# Refining a minibinder against a bacterial recombinase domain

The target is a bacterial resolvase/invertase-type recombinase catalytic domain-containing protein: MNIGYARVSTSGQDLELQRQLLTQSGCARIFEEKISGAKMERPELMRLLDHLRPGDVVVVSRLDRLARSTIDLLSIAEQLNRLGAGLQSLSEPWLSFSEDDRTI

The starting binder has 92 residues: QKYLSLKDLASAVVEKDGDGTVTFEFLDKNGDVLVIYDANTGKAEANDSVPDFKAKVERIFDAIFELNKGEPLSEKELEKLARLIIRLLRKQ

Here is the predicted structure of the unmutated complex.
Amino acid sequence: MNIGYARVSTSGQDLELQRQLLTQSGCARIFEEKISGAKMERPELMRLLDHLRPGDVVVVSRLDRLARSTIDLLSIAEQLNRLGAGLQSLSEPWLSFSEDDRTI
Amino acid sequence: QKYLSLKDLASAVVEKDGDGTVTFEFLDKNGDVLVIYDANTGKAEANDSVPDFKAKVERIFDAIFELNKGEPLSEKELEKLARLIIRLLRKQ
């Protein structure tokens, strides 16, 4: 299942555009946050990760919506790996991975 | 000649020398080096059997390092990065 994540600091218009792109990519559910990128806590992202099942793919419009730093990306990627979940970035297609068809 | 593919990537070795130079060596299942990436220059060298790895590796590292301009990574973080790079390359 494709599960979308969208994030903006204050603008609702950019969030609407992200929502539209994620819906068009086939996301069945979209988690949204309006939160400063400087804040470390992202409760909707944490809620998304708590709902993941093996084989799910987290979809974002750009990588910087998901991760604010390389270290942050590494932490998220390792958690996705433990959950058997994939990642897809719509703007950076080469930054995508998924669990292969076989068990780990 | 192309006898190897991105699926042959098996492991990585990360080296950090005394002057802060960081190098990633990506290996096949036999331990042979397929591509070397120099984090200081942003350039890769690929084995002649996989010449397309150079551009792929450079593009992925560039995008990831765009997130973290100038912050050094610990040895543990560099190992996590190497594992992520292998997963990304295998999906190419």

Two binder helices cover a largely hydrophobic site. The first lies against target Leu63, Asp64, Ser69, Thr70, Trp94 and Leu95. The second runs from target Ile71 and Leu74, past Glu78, to the loop carrying Phe97.

Nothing here is measured in a lab: the structures and all effects on binding come from a model. Each round modifies the incumbent, the best design so far. Residues belong to the binder unless marked as the target's.

## Round 1: Leu65 and Tyr80

We begin with leucine in place of Phe65, which grazes target Thr70, and tyrosine in place of Lys80, which rests on target Leu74 and Glu78. The pair is predicted to be strongly deleterious. No reliable pose emerges. Losing a positive charge beside the glutamate may matter, but either replacement could be responsible.

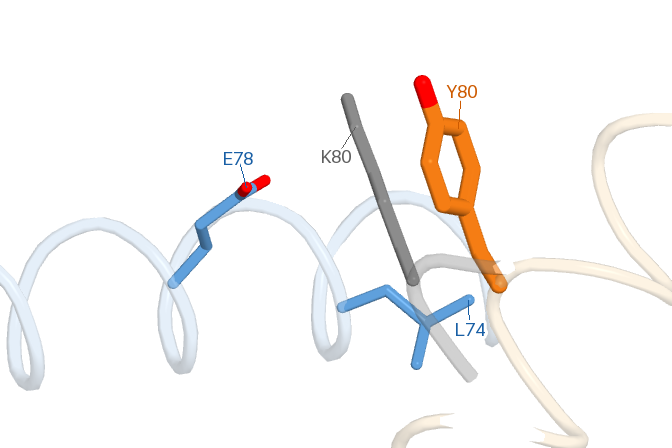
Tyrosine in place of Lys80 near target Leu74 and Glu78, with the old side chain gray, the new one orange and target residues blue. In every panel, a dashed line is a polar contact in that particular model; some don't hold up in repeat predictions, and the text doesn't count them.

## Round 2: Lys83

Lysine goes in place of Arg83, which forms a salt bridge with target Glu78. The change is predicted to be neutral, so the incumbent stays. Lysine keeps no lasting contact with the target, suggesting that this bridge contributes little.

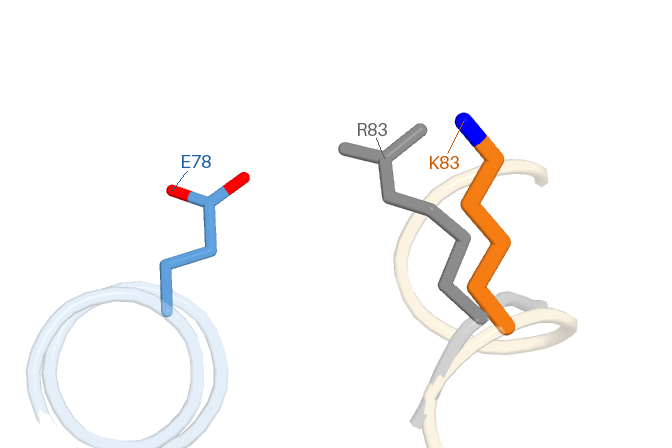
Lysine in place of Arg83, with target Glu78.

## Round 3: Arg65

Here the only replacement is arginine in place of Phe65, on the first helix at the fringe of target Thr70. It is expected to reduce affinity, and the complex becomes uncertain. So faint a contact hardly explains that; perhaps the ring supports the binder's own fold.

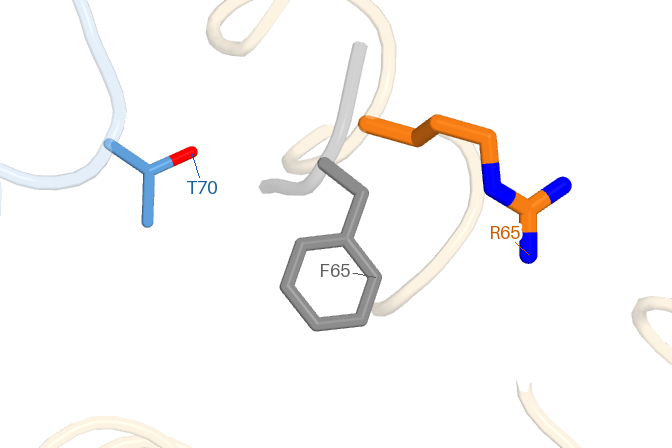
Arginine in place of Phe65, with target Thr70.

## Round 4: Ala59, Lys67, Gln68 and Ile84

This variant has alanine in place of Arg59, lysine in place of Leu67, glutamine in place of Asn68 and isoleucine in place of Leu84. On the target, Arg59 touches Trp94; Leu67 touches Leu63, Asp64, Ser69 and Leu73; Asn68 touches Ser69 and Thr70; and Leu84 touches Leu73, Ala77 and Phe97.

It is a far poorer predicted binder, with no dependable pose. Putting a charge into Leu67's partly hydrophobic niche is one possible cause among several.

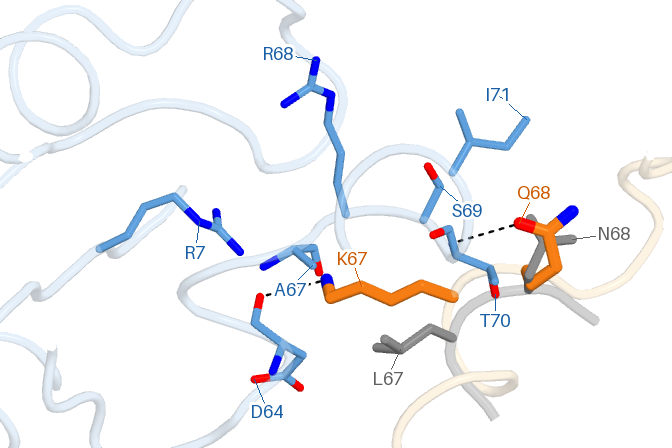
Lysine in place of Leu67 and glutamine in place of Asn68, with target Asp64, Ser69 and Thr70.

## Round 5: Arg81

Next comes arginine in place of Leu81, a second-helix residue lying against target Leu74. This is predicted to weaken binding sharply, and the model cannot place the binder with confidence. A charged group is probably a poor partner for that greasy surface.

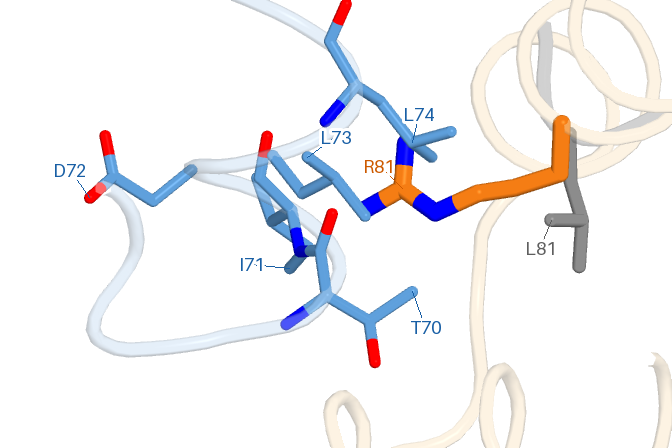
Arginine in place of Leu81, laid onto the incumbent's pose near target Thr70 and Leu74.

## Round 6: His65 and Arg77

Histidine in place of Phe65, again at the edge of target Thr70, accompanies arginine in place of Glu77, which leans on target Ile71. The result is far inferior by the score and has no trustworthy pose. All three departures from Phe65 appear in losing variants, though here the charge reversal could also contribute.

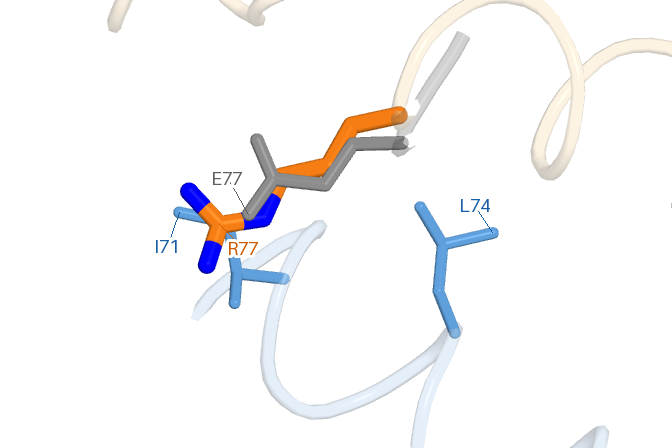
Arginine in place of Glu77, with target Ile71 and Leu74.

## Round 7: Ser50, Pro60, Leu61 and Glu76

The replacements are serine in place of Val50, proline in place of Ile60, leucine in place of Phe61 and glutamate in place of Lys76. Only Ile60 has a steady target partner, Leu95. Together they are expected to reduce affinity greatly, leaving the pose unresolved. Proline is the natural suspect because it disrupts helical hydrogen bonding, but it is not tested alone.

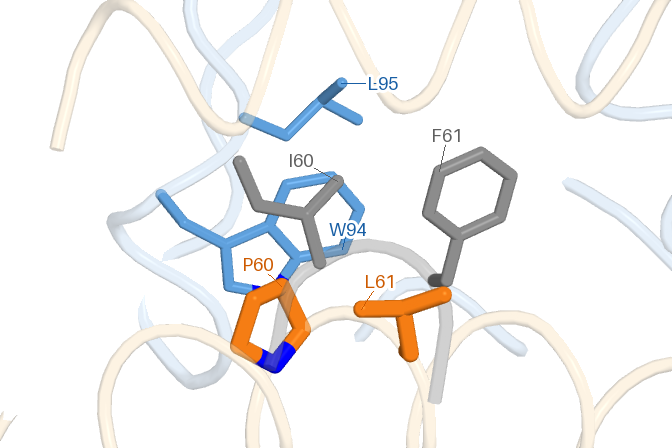
Proline in place of Ile60 and leucine in place of Phe61, with target Trp94 and Leu95.

## Round 8: Met88

Late in the second helix, methionine goes in place of Leu88, which contacts target Leu95, Ser96 and Phe97. This is predicted to be strongly beneficial and becomes the incumbent.

Methionine keeps target Leu95 and Phe97 while giving up Ser96. Elsewhere, Leu67 gains target Ala67, Arg87 hydrogen-bonds to the backbone of target Ser98, and Ile64 loses target Leu73. The flexible, unbranched side chain may let the helix settle better against the loop.

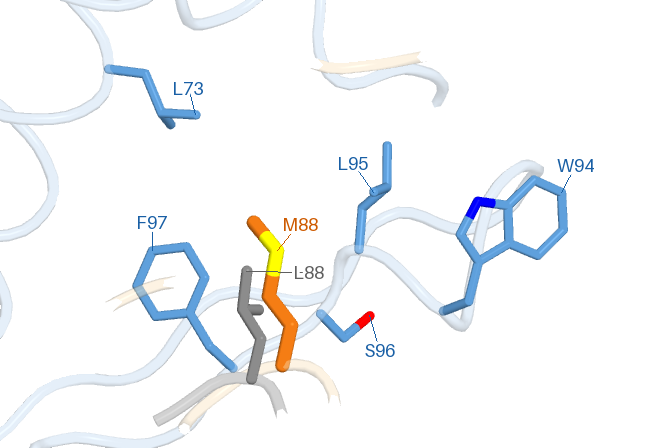
Methionine in place of Leu88, with target Leu95, Ser96 and Phe97.

## Round 9: Ala68 and Ile88

Now we have alanine in place of Asn68, which hydrogen-bonds to the backbone of target Thr70, and isoleucine in place of Met88, which sits on target Leu95 and Phe97. The combination is predicted to weaken binding substantially.

Alanine touches only target Ser69. Isoleucine keeps methionine's partners, but Arg87 trades its bond to target Ser98 for one to Asn81. The missing backbone bonds or isoleucine's stiffer, branched shape could explain the loss.

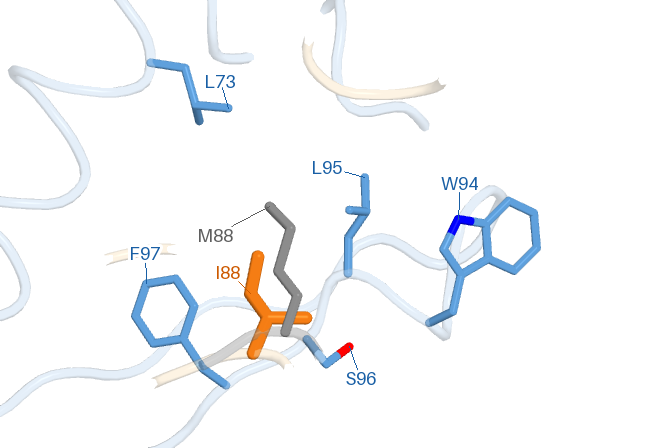
Isoleucine in place of Met88, with target Leu95 and Phe97.

## Round 10: Leu12, Tyr73, Asp77 and His92

This round puts leucine in place of Ala12, tyrosine in place of Leu73, aspartate in place of Glu77 and histidine in place of Gln92. Ala12 has no steady target contact, Leu73 and Glu77 touch target Ile71, and Gln92 hydrogen-bonds to the backbone of target Trp94.

The variant is a much poorer predicted binder. Tyrosine and aspartate keep target Ile71, and tyrosine adds Thr70, but histidine only brushes target Pro93 and Trp94. Arg87 also loses its bond to target Ser98, so a looser hold on the loop may contribute.

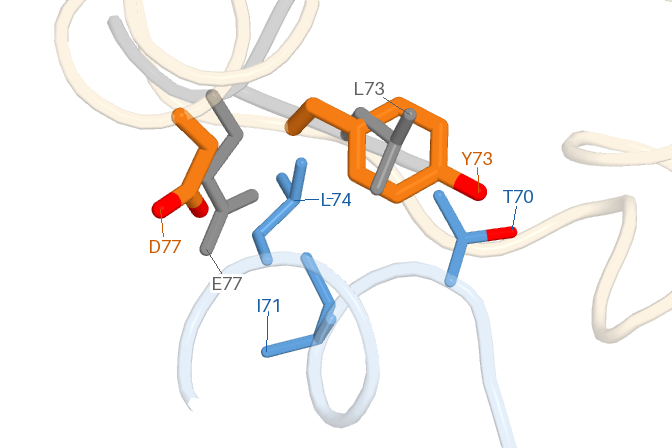
Tyrosine in place of Leu73 and aspartate in place of Glu77, with target Thr70 and Ile71.

## Round 11: Asp60, Phe68, Met73 and Tyr84

Here we get aspartate in place of Ile60, phenylalanine in place of Asn68, methionine in place of Leu73 and tyrosine in place of Leu84. The first three old residues touch target Leu95, Thr70 and Ile71, respectively, while Leu84 nestles among target Leu73, Leu74, Ala77 and Phe97.

The set is predicted to be highly deleterious, and no convincing complex forms. A charge against target Leu95 or crowding at position 84 could be responsible; no single replacement can be blamed.

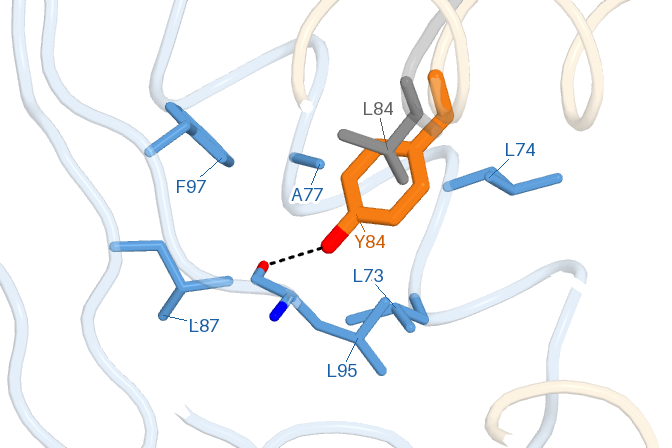
Tyrosine in place of Leu84, with target Leu73, Leu74, Ala77 and Phe97.

## Round 12: Glu63 and Lys73

Glutamate goes in place of Ala63, which touches target Leu95, and lysine in place of Leu73, which touches target Ile71 from the loop between the helices. This is expected to reduce affinity steeply. The pose is unreliable, plausibly because two nonpolar contacts now have to accommodate charges.

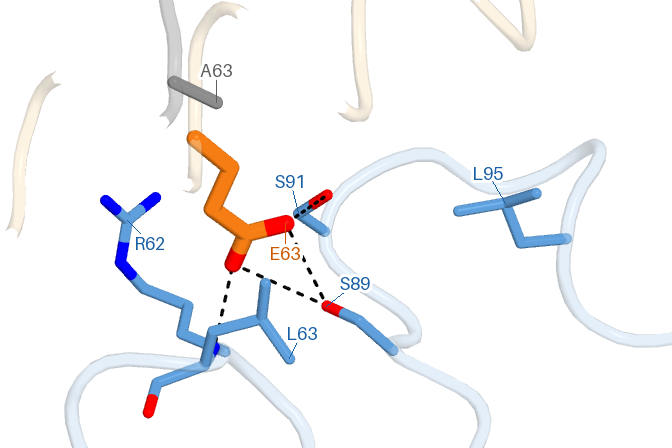
Glutamate in place of Ala63, with target Arg62, Leu63 and Leu95.

## Round 13: Lys12 and Glu91

Lysine in place of Ala12, a strand residue without a steady target partner, comes with glutamate in place of Lys91, which lies on target Ser96 and Phe97. The design is far inferior by the score, with no settled pose. Glutamate may be repelled by the loop's acidic residues, or lysine may disturb the binder's fold.

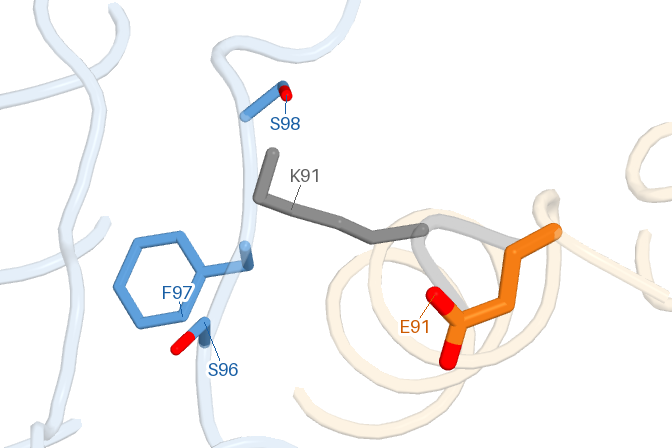
Glutamate in place of Lys91, laid onto the incumbent's pose beside target Ser96, Phe97 and Ser98.

## Round 14: Arg81 and Met84

Arginine in place of Leu81, which now contacts target Thr70 and Leu74, is paired with methionine in place of Leu84, which meets target Leu73, Leu74, Ala77 and Phe97. The pair is predicted to weaken binding severely, and the placement is again uncertain. Arginine did the same alone in round 5, so we learn little about methionine.

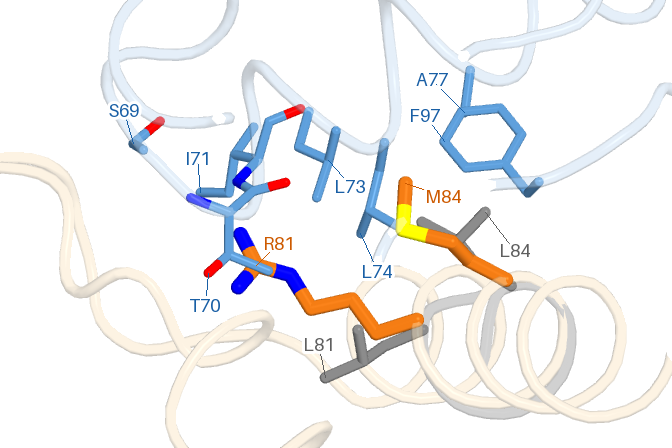
Arginine in place of Leu81 and methionine in place of Leu84, laid onto the incumbent's pose near target Leu74 and Phe97.

## Round 15: Lys59 and Asn91

This time it is lysine in place of Arg59, which rests on target Trp94, and asparagine in place of Lys91, which rests on target Ser96 and Phe97. The variant is expected to enhance affinity and takes over as incumbent.

Both positions keep their partners, and asparagine adds a hydrogen bond to the backbone of target Ser96. Arg87 gains target Ile104 and a bond to the backbone of Asp101. A short amide may suit the loop's exposed backbone, though lysine's share is unknown.

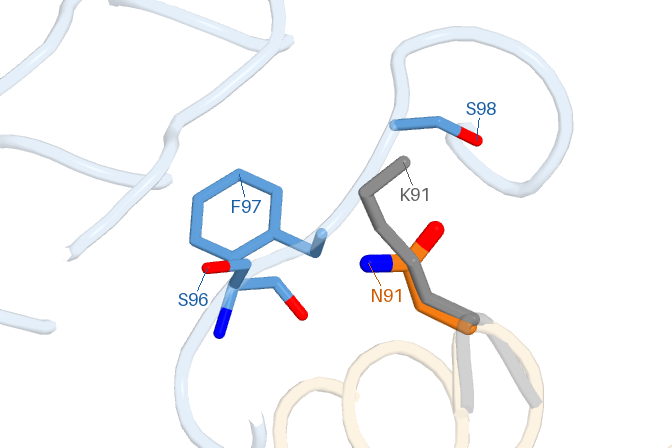
Asparagine in place of Lys91, with target Ser96, Phe97 and Ser98.

## Round 16: Leu87

Leucine goes in place of Arg87, which touches target Phe97, Asp101, Arg102 and Ile104 and hydrogen-bonds to the backbone at Ser98 and Asp101. The result is a poorer predicted binder.

Leucine keeps only target Phe97, while Ile86 loses target Ile104 and Arg90 loses target Asp101. Arginine's reach and hydrogen-bond donors probably hold this stretch of loop close.

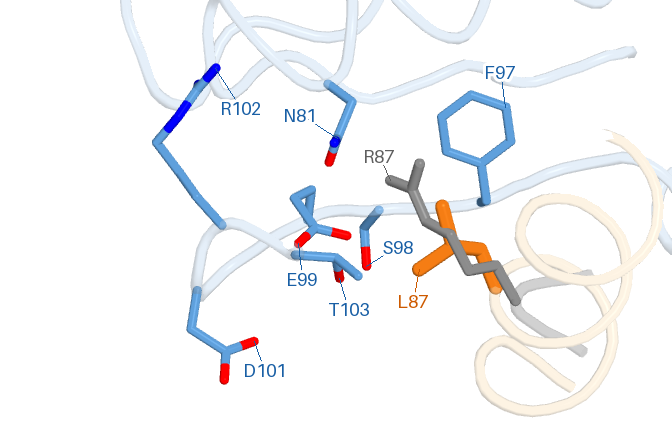
Leucine in place of Arg87, with target Phe97, Ser98, Asp101 and Arg102.

## Round 17: Val10, Ser63, Phe68 and Trp71

The replacements are valine in place of Ala10, serine in place of Ala63, phenylalanine in place of Asn68 and tryptophan in place of Glu71. In order, the old residues graze target Ile104, touch Leu95, form a backbone hydrogen bond with Thr70 and touch Ile71. The set is predicted to be beneficial and becomes the incumbent.

Serine keeps target Leu95 and hydrogen-bonds to Trp94. Phenylalanine spreads across target Leu63, Asp64 and Ala67 through Thr70, while valine and tryptophan make only glancing contacts. Ile64 loses target Thr70, and Leu67 loses target Ser69. The ring's coverage and serine's bond may outweigh those losses, but neither is isolated. Phenylalanine also appears in round 11, where its companions may have masked any benefit.

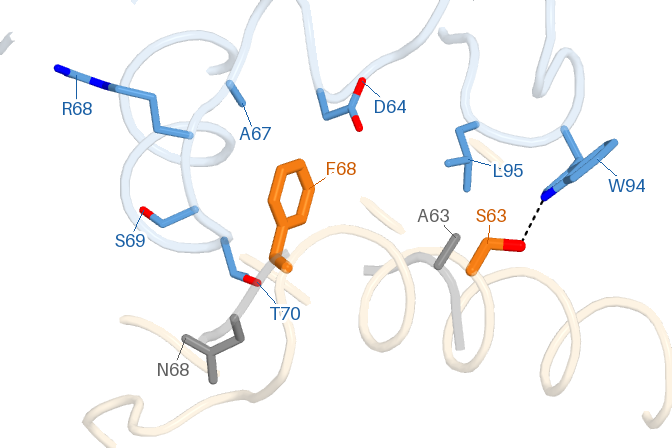
Phenylalanine in place of Asn68 and serine in place of Ala63, with target Asp64, Ser69, Thr70, Trp94 and Leu95.

## The final design

The best design carries the replacements from rounds 8, 15 and 17. It is a far better predicted binder than the start, with a confidently modelled interface: QKYLSLKDLVSAVVEKDGDGTVTFEFLDKNGDVLVIYDANTGKAEANDSVPDFKAKVEKIFDSIFELFKGWPLSEKELEKLARLIIRMLRNQ

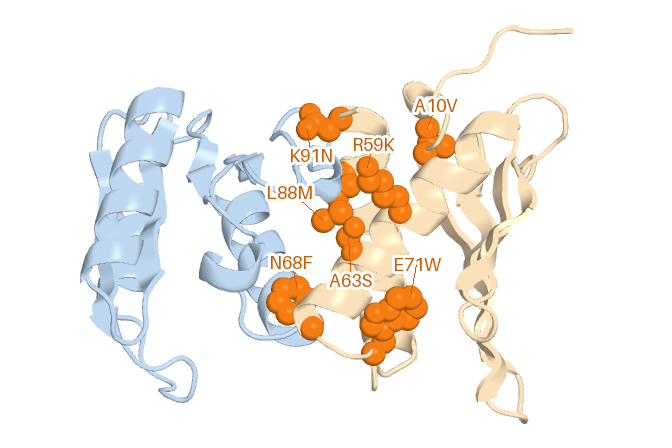
The final complex, with the target pale blue, the binder pale orange and side chains that differ from the start as orange spheres.

## What this target wants

The predictions favor a hydrophobic center: Ile60 against target Leu95, Leu67 against target Leu63, Leu73 against target Ile71, and Leu81 and Leu84 around target Leu74. Flexible Met88, against target Leu95 and Phe97, is the clearest single gain.

Around that center, they favor hydrogen bonds to the target's loop backbone from long Arg87 and short Asn91. Small, polar Ser63 and aromatic Phe68 also look suitable, although they and Asn91 succeed only alongside other replacements. The salt bridge from Arg83 appears dispensable.

The predictions argue most directly against arginine at 65 or 81 and leucine at 87. Combined variants also caution against charges at hydrophobic contacts, proline in the first helix and glutamate facing the target's acidic loop.